The starting design is a 94-residue helical minibinder that lies with its second and third helices against a largely β-stranded surface of the target, a DUF7668 domain-containing protein from Deinococcus. All structures and binding outcomes described here are computed predictions, not measurements.

Target sequence: MQHITESQLKAEIKAIISLLVEENYRAIQVQNILPYGNIFVLIERIQQYPGHITMPPDRAFDDLEFIEFEVTEDNFFFQAELNLWFDNQESDLTASFLPSTDQAKSLICLYDLHVL

Starting binder sequence: MTLEEVERIMRKIVRKHEKKYRAWIRELKKNKKLSKEEKRERRREFKKELLLEFAGDLKELLEKVFKDASPEEREEIWQMALDSYYDLAKVMQQ

Structure prediction before any mutation:
Amino acid sequence: MQHITESQLKAEIKAIISLLVEENYRAIQVQNILPYGNIFVLIERIQQYPGHITMPPDRAFDDLEFIEFEVTEDNFFFQAELNLWFDNQESDLTASFLPSTDQAKSLICLYDLHVL
Amino acid sequence: MTLEEVERIMRKIVRKHEKKYRAWIRELKKNKKLSKEEKRERRREFKKELLLEFAGDLKELLEKVFKDASPEEREEIWQMALDSYYDLAKVMQQ
Repeated sequence: MQHITESQLKAEIKAIISLLVEENYRAIQVQNILPYGNIFVLIERIQQYPGHITMPPDRAFDDLEFIEFEVTEDNFFFQAELNLWFDNQESDLTASFLPSTDQAKSLICLYDLHVL
Repeated sequence: MTLEEVERIMRKIVRKHEKKYRAWIRELKKNKKLSKEEKRERRREFKKELLLEFAGDLKELLEKVFKDASPEEREEIWQMALDSYYDLAKVMQQ
């Protein structure tokens, strides 16, 4: 398994967020970005927020929360988290990203949207 | 050790940590002394600790099986480990 770099992680997260901004949920399903989730639950959680989801500023991607866990010398688990933005304002709706189990389609997946 | 045996052991490791998380989160939700924000922070810290323990259990297993595994078998076993991590992560969504 390839160790994901910070640059790759940011690019993959940006691509997923771009699909959300474009409301391109077909692409999310086809690319297996939400492999264990329900796309309708995802849409419902986003739609509960006033305004429109917008692309976070570049600094949000530079500041994303990233946790990495070594399992072997060459193999790691990770988790990344980023707050979604609505009408260009940061919200408390948090997206969580994990390594994808379908690496041919995507390096990461969106595993959760949560507010606590 | 066969791939089936490795998979069985991984499922046991996952179930161990799922049970630990479920018991812990149930007790956290009962705690009326903590604010919503304090519960969120404690949940984040526990999830980190639990994932570290989970990774340690998998490391112990993989050290045993990788020494006799081909590169192709190591990749397959690693894919099983990723599937196991995802299974645990799904439980921790709550």

Binder helix 2 runs along target I67, F69, V71 and T72, while helix 3 covers target L98, P99 and Y111. Both reach target F77. Each variant is made from the best design so far, the incumbent, and compared with it.

The first variant combines R40->Q and K59->H in helix 2, where R40 rests on target L116 and K59 on V71. In silico, the pair looks like a wash. Each new side chain keeps its partner and adds a hydrogen bond to that partner's backbone, with no evident net benefit.

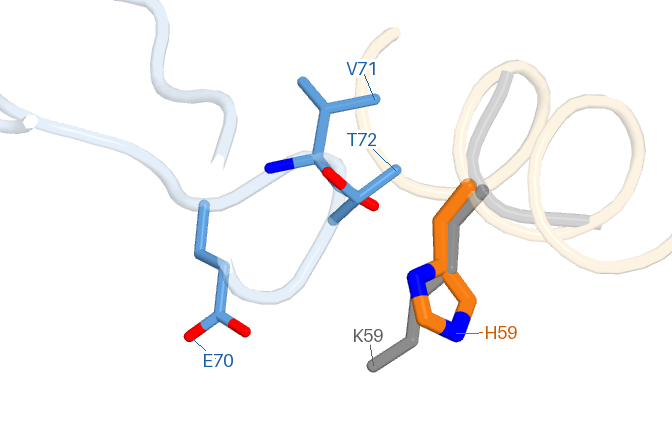
K59->H near target E70, V71 and T72, with the old side chain gray, the new one orange and target residues blue. Only one of the repeated predictions is pictured each time, with dashes for its possible hydrogen bonds; the text follows the consensus of the predictions, so the two can differ.

D83->N and Q93->N alter helix 3, where D83 grazes target T101 and Q93 lies against Y111 and D112. As modeled, they enhance binding, and this variant becomes the incumbent. N83 remains peripheral, N93 hydrogen-bonds to target D112 and meets H114, and binder Y86 gains a backbone hydrogen bond to Y111. The shorter amide may fit this polar patch better, although neither replacement is tested alone.

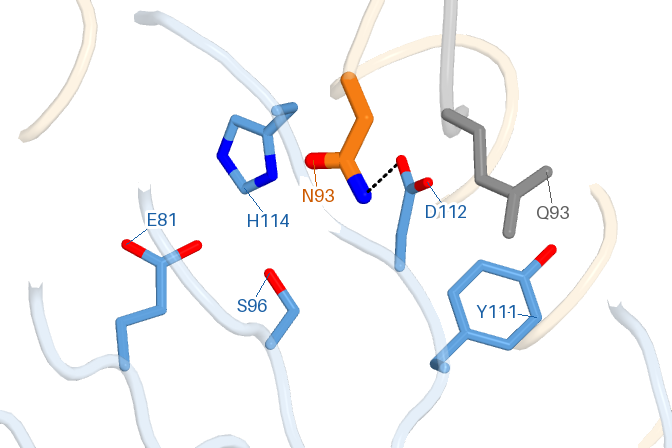
Q93->N with target E81, S96, Y111, D112 and H114.

K48->Y and L82->K replace residues that contact target I67 and the F77/P99/T101 patch, respectively. This variant is predicted to perform far worse than the incumbent. Y48 retains I67, but K82 only skims the surface, and binder R44 loses its salt bridge to target E65. A charge on this largely nonpolar patch is a plausible cause, though Y48 may contribute.

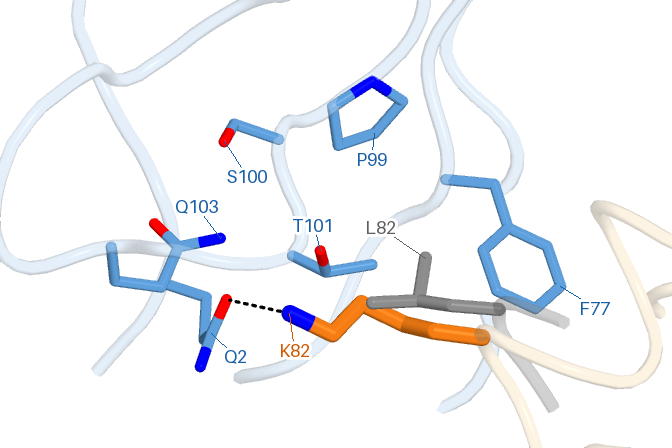
L82->K with target F77, P99, S100, T101 and Q103.

R44->K changes the helix 2 residue that forms that salt bridge with E65. The predicted change in binding is negligible. Lysine preserves both the packing and the charge pairing, and new links elsewhere, from binder K36 to target D92 and binder N83 to target Y36, bring no clear advantage.

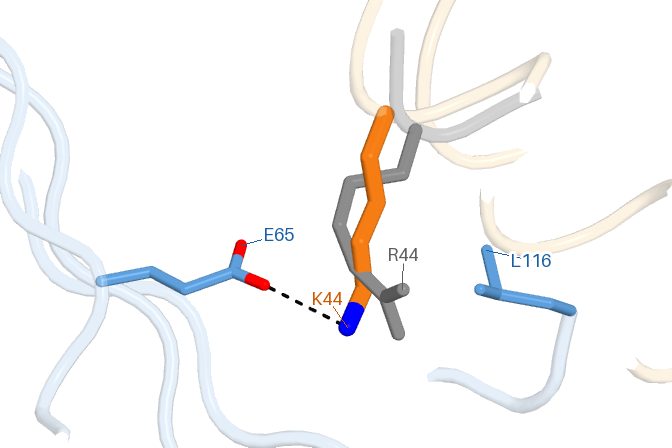
R44->K with target E65 and L116.

E75->V and L82->M pair a helix 3 position lacking stable target contacts with the leucine on F77, P99 and T101. Computed affinity holds steady. V75 stays off the interface, while M82 keeps F77 and P99 and trades T101 for target M1. A flexible, nonpolar side chain apparently substitutes well for leucine.

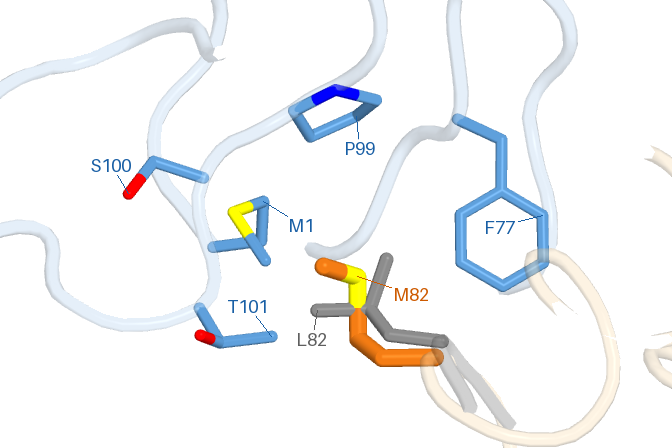
L82->M with target M1, F77, P99, S100 and T101.

E75->I accompanies Y85->K, which replaces a tyrosine that contacts target F77, F78, L98 and P99 and hydrogen-bonds to the F78 backbone. The pair looks like a severe downgrade in silico. The binder can no longer be placed reliably on the target. Since position 75 makes no lasting contact and tolerates valine, loss of the tyrosine is the likelier cause.

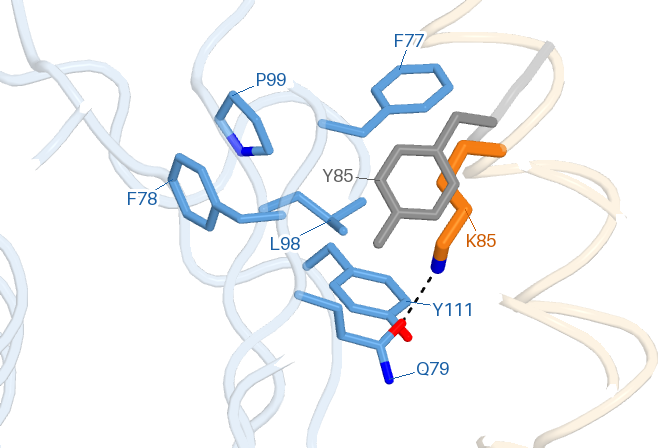
Y85->K with target F77, F78, Q79, L98, P99 and Y111.

In helix 2, K47->N and L52->R replace a salt-bridge partner of target E81 and a leucine touching F69. Modeled binding appears essentially unaffected. N47 disengages, whereas R52 still lies against F69, presumably through its aliphatic stem. The E81 salt bridge seems dispensable here.

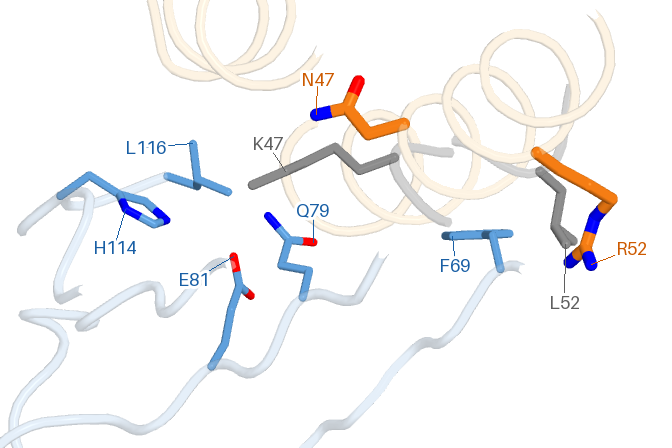
K47->N and L52->R with target F69, Q79, E81, H114 and L116.

F54->M replaces a helix 2 ring that sits against target F77. The variant falls far below the incumbent in predicted binding. M54 finds no stable partner and the pose shifts: binder L51 moves from target F69 to Q79, A55 meets F77, and R44 leaves E65. The ring may help seat the whole helix.

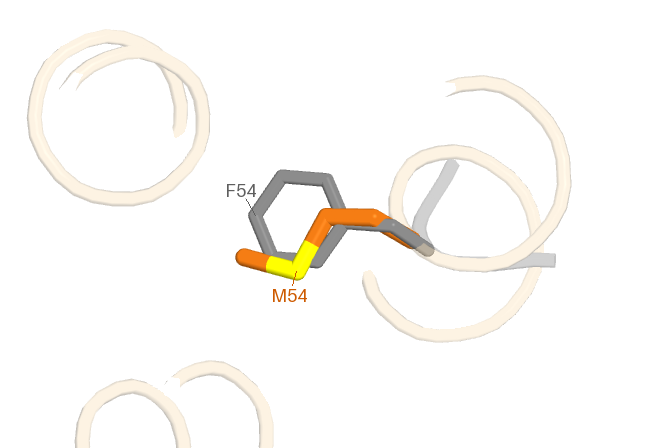
F54->M, with the old binder superimposed on the new pose and no target residue near enough to be drawn.

F54->H is combined with F66->V, replacing the contacts with target F77 and T72, respectively. Predicted binding decreases sharply. Neither new residue engages the target, binder L58 and K59 lose F77 and V71, and Y85 loses its hydrogen bond to F78. This is consistent with a preference for phenylalanine at 54, but the cost of V66 cannot be separated.

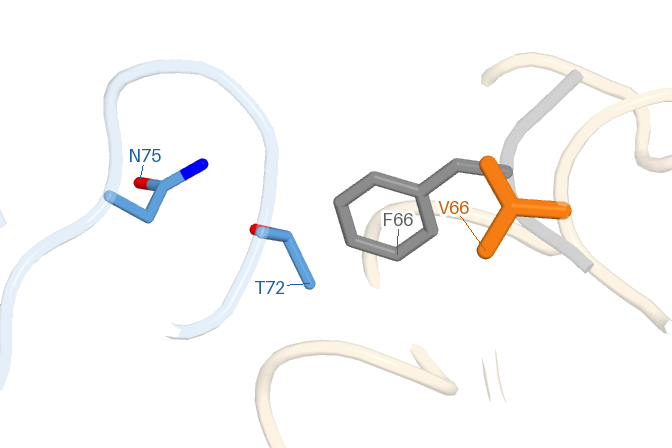
F66->V with target T72 and N75.

R44->L substitutes a neutral side chain for the arginine paired with target E65. Computed affinity stays about level. L44 still touches E65 without a salt bridge, and binder R40 releases L116. Together with the lysine result, this suggests that position 44 needs no charge.

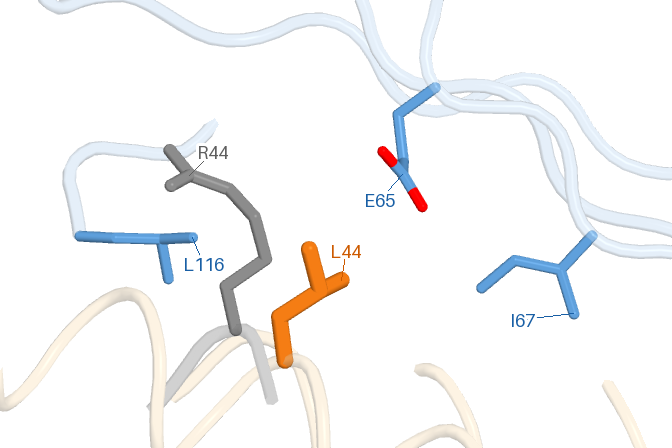
R44->L with target E65, I67 and L116.

W78->L replaces a helix 3 tryptophan spanning target M1, V71, N75, F76 and F77. In silico this is a large upgrade, and the variant becomes the incumbent. L78 touches only N75. Binder L62 gains V71 and Y85 gains F69, while L52 leaves F69, and F54 and L58 leave F77. The extent of contact does not explain the gain; removing the bulky indole may let the helices settle more favorably.

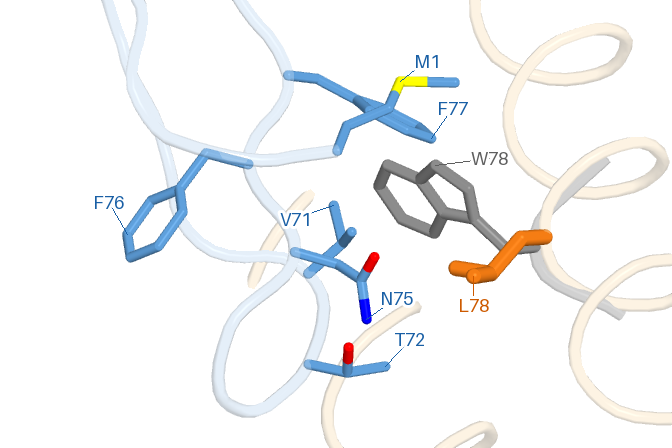
W78->L with target M1, V71, T72, N75, F76 and F77.

L82->Y changes the leucine now contacting target M1, F77, P99 and T101. The modeled replacement strongly impairs binding. Y82 keeps the other partners but loses P99. Given the tolerance for methionine, the rigid ring probably fits this space less well than an aliphatic chain.

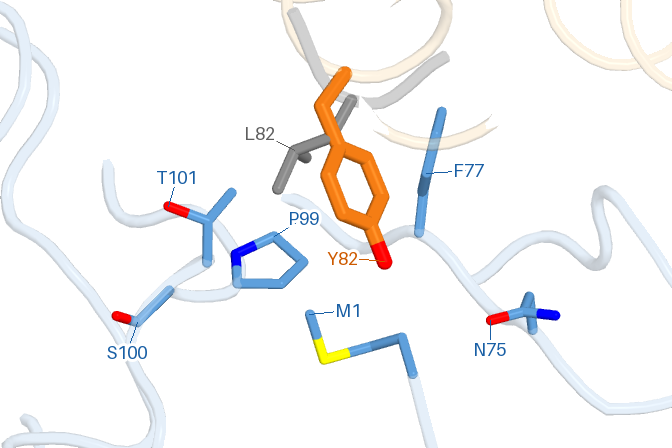
L82->Y with target M1, N75, F77, P99, S100 and T101.

E4->K lies in helix 1, without stable target contacts, and A55->G removes a helix 2 methyl group resting on target F69. This variant is predicted to outperform the incumbent and succeeds it. K4 remains unengaged, and G55 brushes F69, E70 and V71. Binder F54 now reaches F69, L51 reaches I67, and K47 hydrogen-bonds to Q79. Glycine may permit a closer approach of helix 2, although a charge effect from K4 is not excluded.

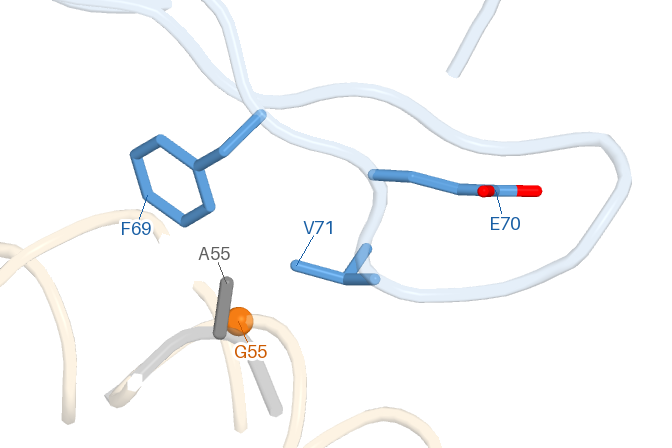
A55->G with target F69, E70 and V71.

L78->F and L82->Y replace the leucines on target N75 and on F77, P99 and T101. Predicted binding decreases. Both rings contact target M1 and F77, and Y82 hydrogen-bonds to the P99 backbone. However, binder Y86 and Q79 lose hydrogen bonds to the P99 and T101 backbones, and K59 leaves T72. The added bulk seems to displace useful neighboring interactions.

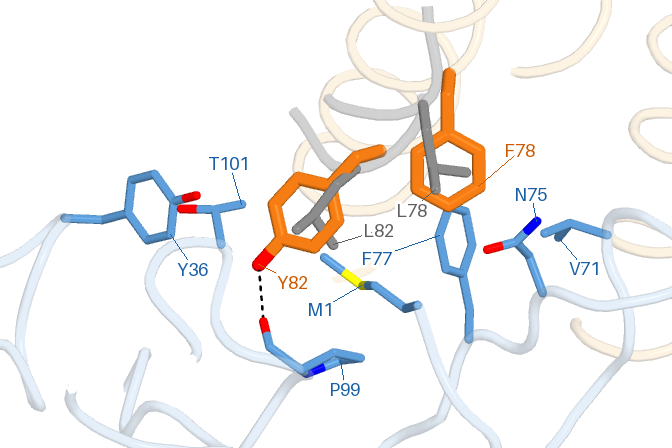
L78->F and L82->Y with target M1, Y36, V71, N75, F77, P99 and T101.

L51->W and E63->F replace a leucine against target I67 and F69 and a glutamate hydrogen-bonded to the E73 backbone. Computed affinity drops steeply. W51 makes only glancing contact with F69 and Q79, F63 has no stable partner, and binder K47, F54 and K59 lose Q79, F69 and T72, respectively. Poor accommodation of tryptophan, the lost hydrogen bond, or both could be responsible.

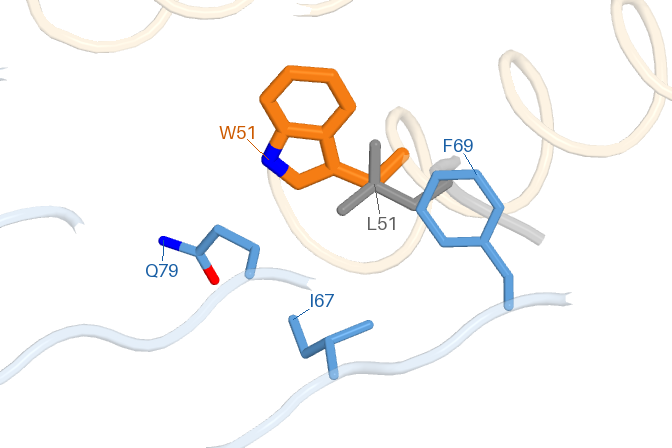
L51->W with target I67, F69 and Q79.

G55->N adds a side chain where helix 2 skims target F69, E70 and V71. The modeled result is a major downgrade. N55 contacts F69, but binder F54 loses that ring, L58 loses V71, and K47 loses Q79. As with the alanine-to-glycine comparison, this suggests that bulk here holds the helix away from the strand.

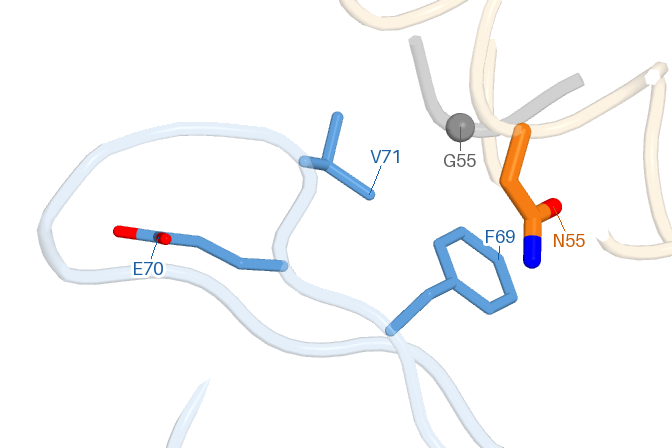
G55->N with target F69, E70 and V71.

The best design carries E4->K, A55->G, W78->L, D83->N and Q93->N. It has a confidently modeled interface and is predicted to bind far better than the starting design.

Final binder sequence: MTLKEVERIMRKIVRKHEKKYRAWIRELKKNKKLSKEEKRERRREFKKELLLEFGGDLKELLEKVFKDASPEEREEILQMALNSYYDLAKVMNQ

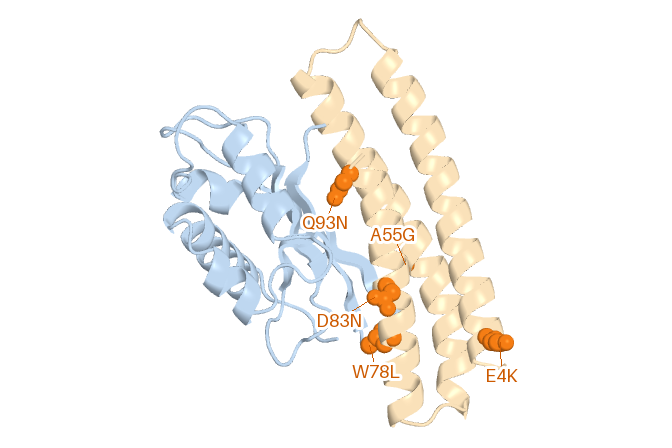
The final complex, with the target pale blue, the binder pale orange and side chains that differ from the start as orange spheres.

For this target, the predictions favor a closely fitted nonpolar center with polar contacts around it. On binder helix 2, L51, F54 and L58 cover target I67, F69 and V71, with phenylalanine preferred at 54 and minimal bulk at 55. On helix 3, they favor leucine over tryptophan at 78, an aliphatic residue at 82 against target F77 and P99, and tyrosine at 85, which combines ring packing with a hydrogen bond to the F78 backbone. Binder Y86 and N93 extend the interface to target Y111 and D112, while positions 40, 44, 47, 52 and 75 appear permissive. The changes to avoid are tyrosine at 82, asparagine at 55, methionine at 54 and, on the evidence of paired replacements only, lysine at 82 or 85, histidine at 54 and tryptophan at 51.